Side-chain swaps in a nanobody against a HicB family antitoxin

The target is a type II toxin-antitoxin system HicB family antitoxin from Nocardiopsis, possibly one domain of it.

Target sequence: MPPSETLRLTARIWPEEDGFVIQCVENGVTTEGDTYEEALKNIQEAVELYYEDEDVDFDLIHPEAAVVPFAIRLSA

Starting nanobody, numbered sequentially rather than by an antibody scheme: QVQLVESGGGLVQAGDSLRLACAASGITSRLFAMGWFRQAPGKEREYIARINYSGDSTYYADSVKGRYTISRDNAKNTAYLQMNSLKPEDTANYYCAANTPINSRFRRESIDYWGQGTQVTVSS

Computed backbone of the complex, before any changes:
């Protein structure tokens, strides 16, 4: 990873009662925002702050990965 | 090892202002979110304000919006709550709360660190 360039990461975001919860897939960092746009800003800041104190685990970063939904049948 | 210590509580009259401070010590990771809850006698603890690390994202409960202002000084690891136009209904024990970046959802059950509380009493 180039040390002076951006690190490409993936977030998943979902609504909860009063806003949105957002989580970085690669490291589990989780935050929130009142709007979709605020949540996106906050996850970037939270992840950047997280990596100021923690090493990046590059084994967990797969920029070529696909996100593929699939379905299963649940028996009751 | 992280300690949050509140200060600035006291007895004031309705209409007065008061400024609370919450100083964090023993920090091994930066605190992404800092904020305040309060608990009035016989009531559940109420989430009232939060600020992110940069200070550009804030939350206020409707009960305090327009009267309270949260801020922080990251060099001192301290959050502040400026409380203006105080009402008897603001009487409560005020608790500082903080989360590290790993999970900074500001919900009572997910708070990493709590202060011991500082009492604010507002008389008519």
């Amino acid at each position: 990873m180039p040390p002076s360039e951006t690190l490409r990461l993936t977030a998943r975001i979902w609504p909860e009662e009063d806003g949105f919860v957002i989580q970085c897939v690669e490291n589990g960092v989780t935050t929130e925002g009142d709007t979709y746009e605020e949540a996106l800003k906050n996850i970037q800041e939270a992840v950047e702050l997280y990596y100021e104190d923690e090493d990046v685990d590059f084994d967990l970063i797969h920029p070529e990965a696909a996100v593929v939904p699939f379905a299963i049948r649940l028996s009751a | 090892q992280v300690q949050l210590v509140e200060s600035g509580g006291g007895l004031v009259q309705a209409g007065d202002s008061l400024r609370l401070a919450c100083a964090a010590s023993g920090i091994t990771s930066r605190l992404f979110a800092m904020g305040w809850f309060r608990q009035a006698p016989g009531k559940e603890r109420e989430y009232i304000a939060r600020i992110n690390y940069s200070g550009d994202s804030t939350y206020y409960a409707d009960s305090v919006k327009g009267r309270y202002t949260i801020s922080r000084d990251n060099a001192k690891n301290t959050a502040y709550l400026q409380m203006n136009s105080l009402k008897p209904e603001d009487t409560a024990n005020y608790y500082c709360a903080a989360n590290t970046p790993i999970n900074s959802r500001f919900r009572r059950e997910s708070i990493d660190y709590w202060g011991q509380g500082t009492q604010v009493t507002v008389s008519s």

All structures and binding effects described here are predicted, not measured.

Trial 1 makes the binder swaps R30K and N52T. In CDR1, R30 lies against target L49 and forms salt bridges with E52 and D53; in CDR2, N52 hydrogen-bonds to target E45. For this variant, we'd expect stronger binding than the starting design's, and it becomes the running best. K30 keeps only the E52 bridge, and T52 merely grazes target N42 and E45, so the new contacts do not explain the gain.

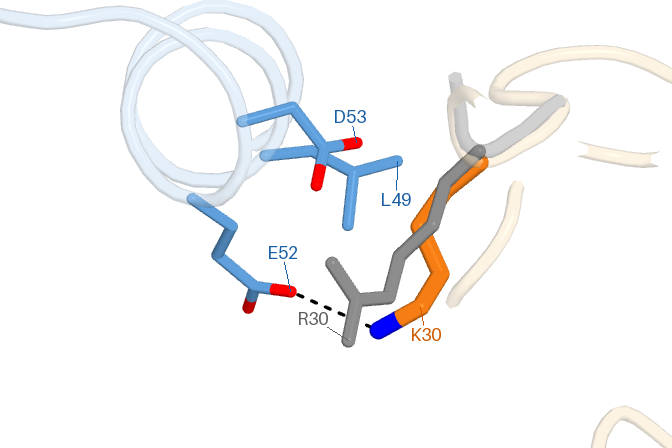
R30K beside target L49, E52 and D53, with the old side chain gray, the new one orange and target residues blue. Here and below, any dashes link polar atoms that lie close in one sampled model; the text counts only contacts that most of the models share.

Trial 2 combines Y59K in CDR2 with N103D in CDR3. The old residues brush target D34 and T30, respectively. In terms of predicted binding, this is an improvement, and both swaps carry forward. D103 remains peripheral, while K59 forms a salt bridge with target D34, a plausible source of the gain.

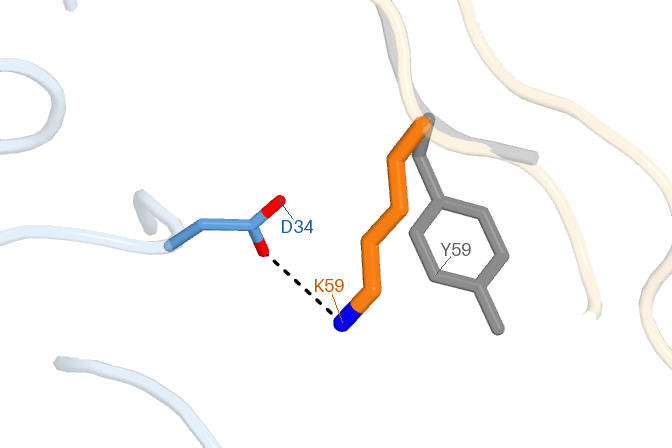
Y59K beside target D34.

Trial 3 tests K30R and R107F. K30 touches target L49 and pairs with E52, while R107 in CDR3 pairs with target E16. It would seem that these swaps leave predicted affinity far lower. R30 adds a bridge to target D53, but F107 makes no steady contact, suggesting that the lost charge pair matters.

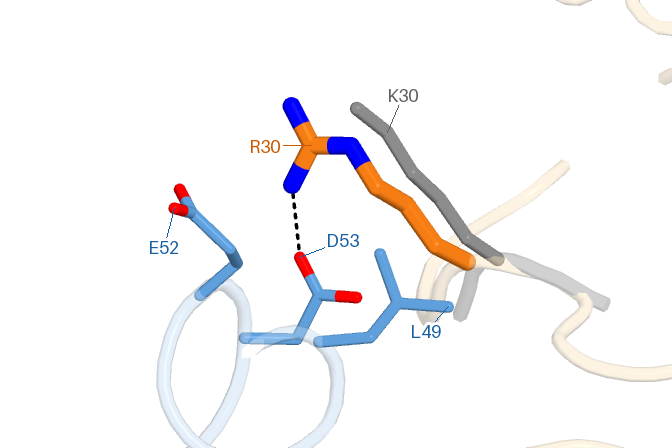
K30R beside target L49, E52 and D53.

Trial 4 pairs K30R with S57R, replacing the lysine at target E52 and a CDR2 serine that hydrogen-bonds to target E38 and N42. We'd expect binding to be weaker than the running best's. The arginines add salt bridges to target D53 and E45, but the E38 hydrogen bond disappears. Extra charge pairs may not compensate for serine's close fit.

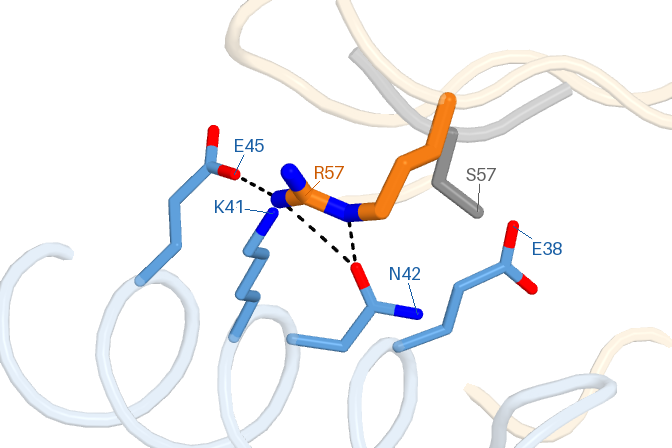
S57R beside target E38, K41, N42 and E45.

Trial 5 introduces T52D and T58F in CDR2. T52 grazes target N42 and E45, and T58 has no steady contact. In modelled binding, this is a large step backward. F58 still finds no partner, while D52 puts negative charge near target E45, probably causing repulsion.

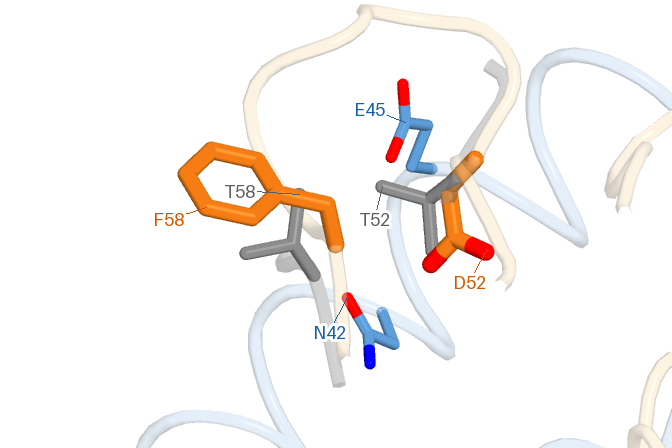
T52D and T58F with target N42 and E45.

Trial 6 makes F32I and I102S. In CDR1, F32 rests on target helix residues N42, E45, A46 and L49; in CDR3, I102 touches target Y50 and shares a backbone hydrogen bond with T30. Predicted affinity ends up much lower. I32 loses the N42 contact, while S102 keeps both partners. Serine may cover the aromatic ring poorly, though either swap could be responsible.

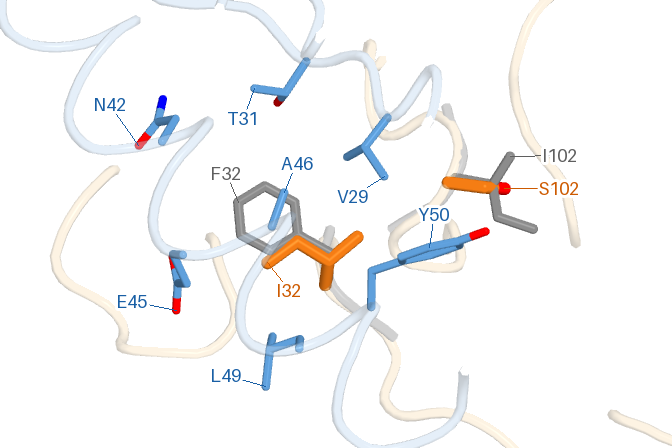
F32I and I102S with target N42, E45, A46, L49 and Y50.

Trial 7 tests S57N and S104F. S57 hydrogen-bonds to target E38 and N42, and S104 in CDR3 to target strand residues T30 and T31. For this variant, we'd expect far weaker binding. No reliable bound arrangement emerges, so new contacts cannot be assigned. Phenylalanine lacks serine's hydroxyl and may be too bulky beside the strand.

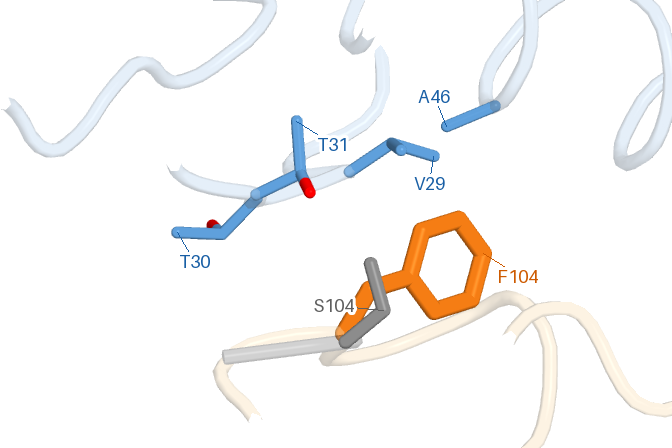
S104F with target V29, T30, T31 and A46.

Trial 8 combines S29K and K59Y. S29 in CDR1 skims target D53, and K59 pairs with target D34. In predicted binding, this is neither a gain nor a loss, and the running best stays. K29 gains a salt bridge to target E54 as Y59 gives up the one to D34, so the effects may cancel.

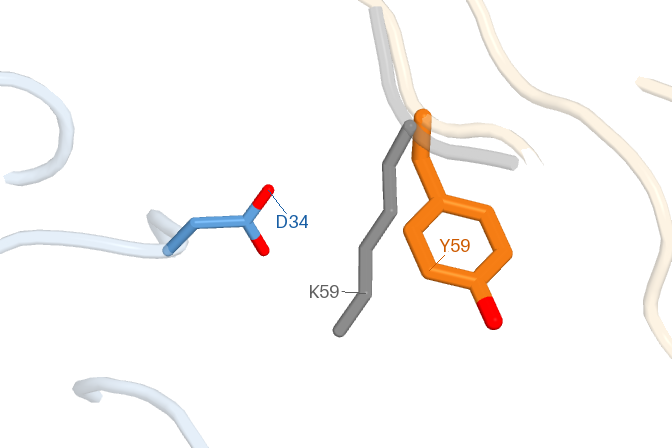
K59Y beside target D34.

Trial 9 makes S57D and R105H. S57 bonds to target E38 and N42, while R105 in CDR3 stretches across target V21, T30, T31 and E32. The swaps would seem to leave computed affinity far lower. D57 brings like charge close to target E38, and H105 keeps only target V21 and E32. Repulsion and reduced strand coverage could both contribute.

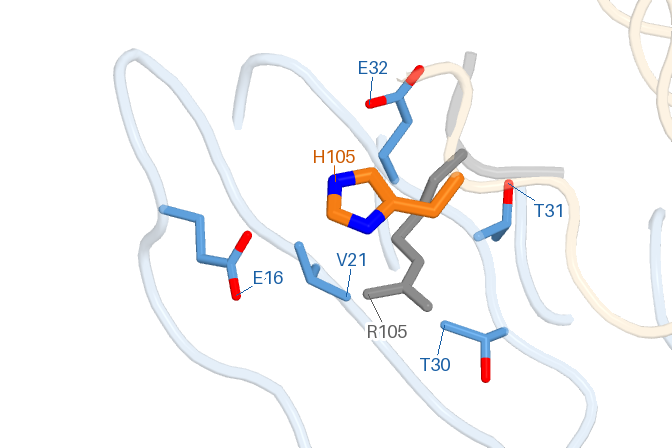
R105H with target E16, V21, T30, T31 and E32.

Trial 10 tests S57T and F106L, changing the serine at target E38 and N42 and a CDR3 residue whose backbone bonds to target E32. We'd expect weaker binding than the running best's. L106 keeps the backbone bond, whereas T57 touches both partners but no longer hydrogen-bonds to E38. That loss may matter, as may the missing phenyl ring.

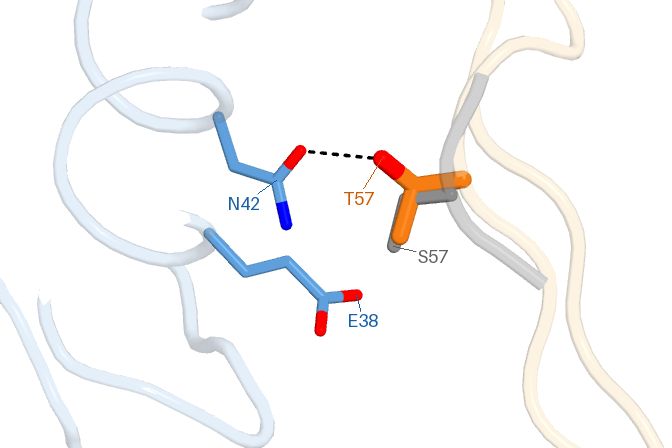
S57T beside target E38 and N42.

Trial 11 pairs K30R with I102P. K30 contacts target L49 and E52, and I102 contacts target T30 and Y50. For predicted binding, this is a major setback. R30 now touches only target D53; P102 keeps a backbone bond to T30 but trades target Y50 for V29. Proline's rigid ring may reshape the loop.

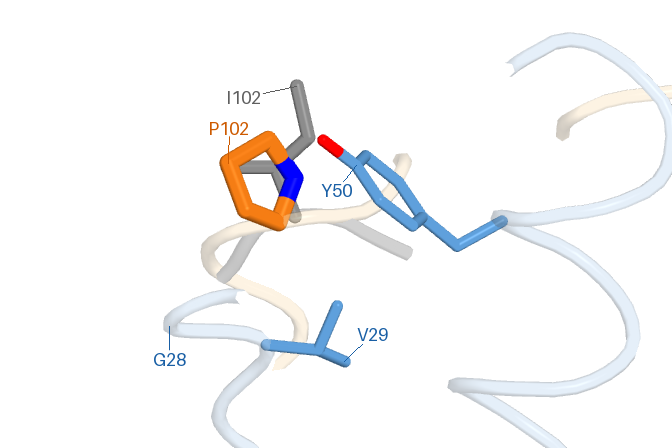
I102P with target G28, V29 and Y50.

Trial 12 introduces F32G and P101N. F32 lies along the target helix, and P101 in CDR3 sits against target L49 and Y50. Modelled affinity falls sharply. G32 scarcely reaches L49, and N101 hydrogen-bonds to that residue's backbone but leaves Y50. Reduced coverage of this hydrophobic patch is the likely cost.

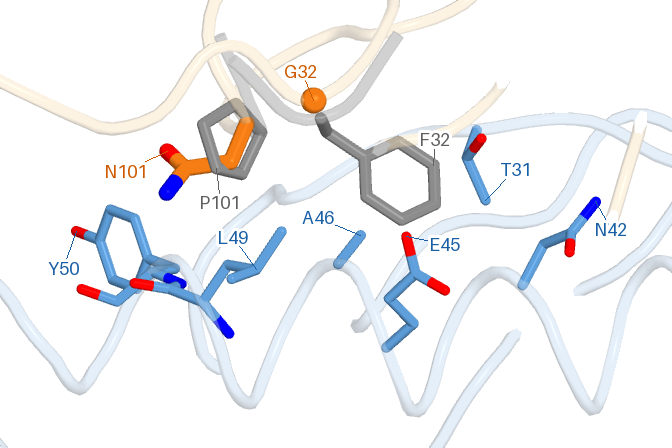
P101N and F32G with target N42, E45, A46, L49 and Y50.

Trial 13 combines S29K and S104H. S29 skims target D53, and S104 bonds to target T30 and T31. For this variant, we'd expect much weaker binding. K29 again pairs with target E54, but H104 loses all of serine's hydrogen bonds to the strand. A ring here probably keeps the two backbones apart.

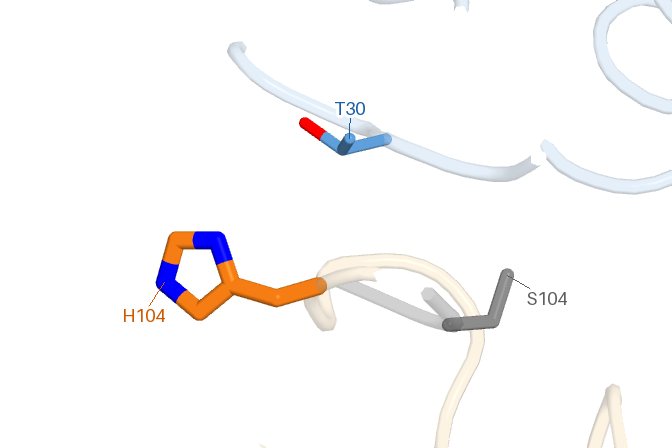
S104H beside target T30, with the old binder laid onto the new pose.

Trial 14 makes D103E and R105G. D103 brushes target T30, while R105 covers target V21 and T30 through E32. In computed binding, this is a large step backward. The binder's placement is too uncertain to read contacts. Glycine removes a long contacting side chain and may also loosen CDR3.

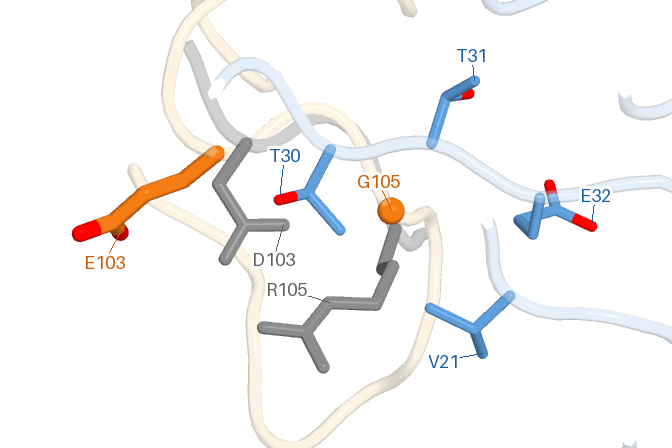
R105G and D103E with target V21, T30, T31 and E32.

Trial 15 tests A33W and F106P. A33 in CDR1 has no steady target contact, and the F106 backbone bonds to target E32. It would seem that the pair leaves predicted affinity far lower. W33 gains a hydrogen bond to target T31, but P106 loses the backbone bond, plausibly because proline has no amide hydrogen. Tryptophan's bulk may add to the cost.

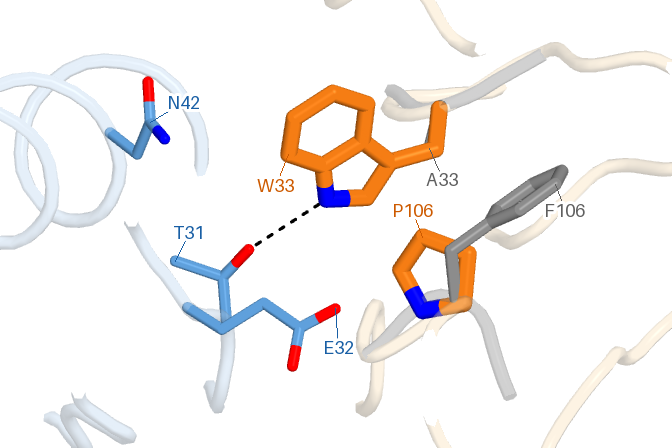
A33W and F106P with target T31, E32 and N42.

Trial 16 pairs F32Y with R107F, changing the ring on the target helix and the arginine paired with target E16. We'd expect binding to be far weaker than the running best's. Y32 adds hydrogen bonds to target N42 and E45, while F107 again loses the salt bridge. The parallel with trial 3 points toward R107F without isolating it.

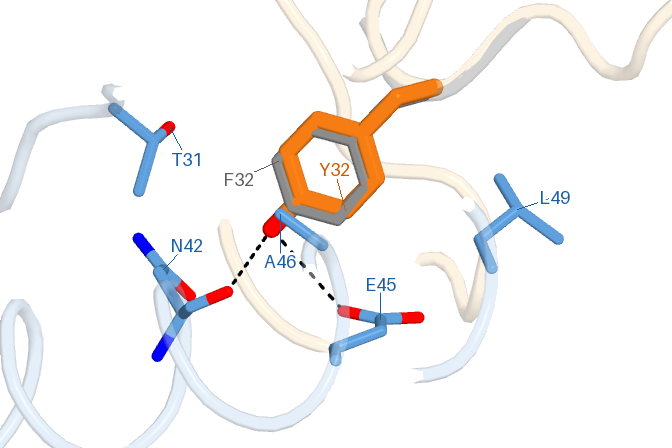
F32Y with target T31, N42, E45, A46 and L49.

Trial 17 introduces L31F and F32E in CDR1. L31 grazes target L49, and F32 contacts target N42, E45, A46 and L49. In terms of predicted binding, this improves on the running best, and both swaps are kept. F31 remains peripheral, and binder E32 lies against the last three of those residues despite sharing E45's charge. The backbones of binder Y53 and S54 gain bonds to target E45, but these also appear in poorer variants, so the contacts do not explain the gain.

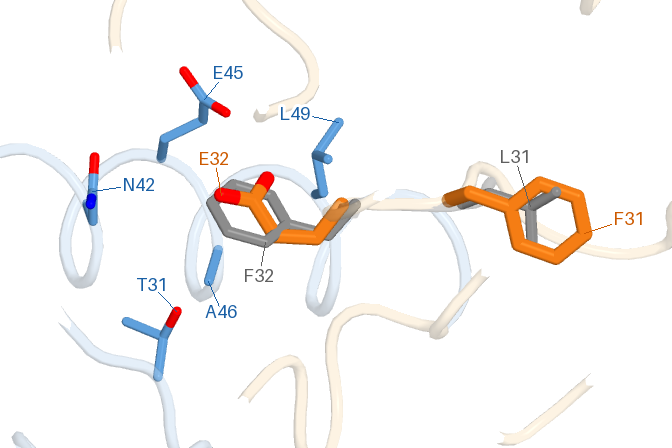
F32E and L31F with target T31, N42, E45, A46 and L49.

Trial 18 makes T28F and T52I. T28 in CDR1 brushes target D53, and T52 grazes target N42 and E45. Predicted affinity would seem to stay about where it was, and neither swap is kept. F28 has no steady contact, and I52 rests on target E45 while binder E32 slips off target L49. Small gains and losses may offset each other.

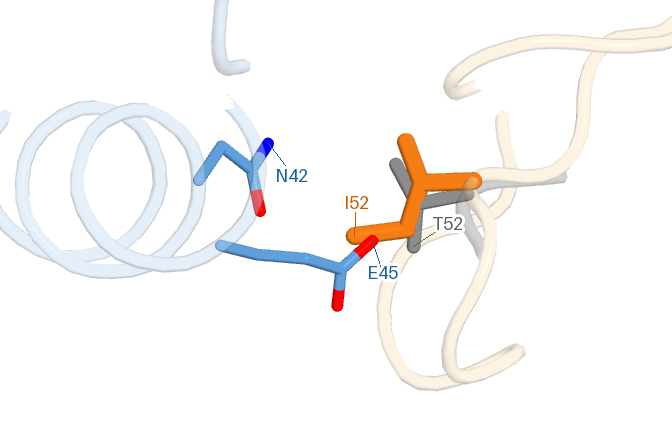
T52I beside target N42 and E45.

The best design overall comes from trial 17 and carries R30K, L31F, F32E, N52T, Y59K and N103D. It is predicted to bind far better than the start, with a confidently modelled interface.

Final sequence: QVQLVESGGGLVQAGDSLRLACAASGITSKFEAMGWFRQAPGKEREYIARITYSGDSTKYADSVKGRYTISRDNAKNTAYLQMNSLKPEDTANYYCAANTPIDSRFRRESIDYWGQGTQVTVSS

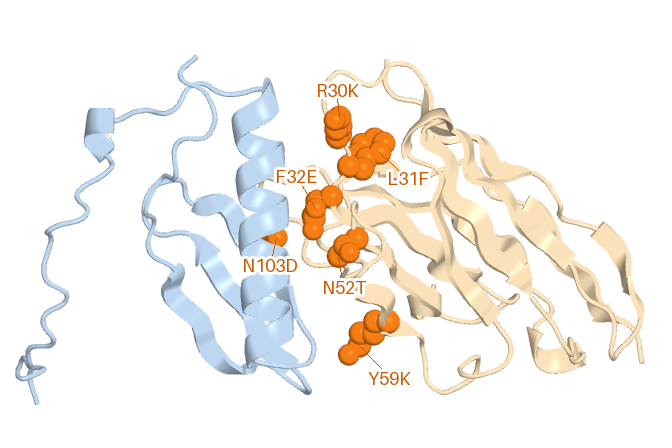
The final complex, with the target pale blue, the binder pale orange and side chains that differ from the start as orange spheres.

The predictions favor a binder whose CDR3 follows the target strand at T30 through E32, although paired swaps make each position's role an inference. That means a small hydrogen-bonding serine at binder position 104, a long arginine at 105 and an available backbone amide at 106. Nonpolar P101 and I102 cover the target patch at L49 and Y50. Against the target helix, serine is preferred at binder position 57, uncharged threonine or isoleucine suits 52, and the unvaried Y53 and S54 bond to target E45. Binder position 32 need not be aromatic, since glutamate is favored there alongside F31. Positive side chains at binder positions 30, 59 and 107 meet target E52, D34 (with D18) and E16, respectively.

The predictions argue against rings at binder position 104, shorter or polar replacements for I102, asparagine at 101, smaller residues at 105, proline at 106, aspartate at 52 or 57, and loss of the charge at 107. Extra salt bridges do not appear to rescue designs that give up these close contacts.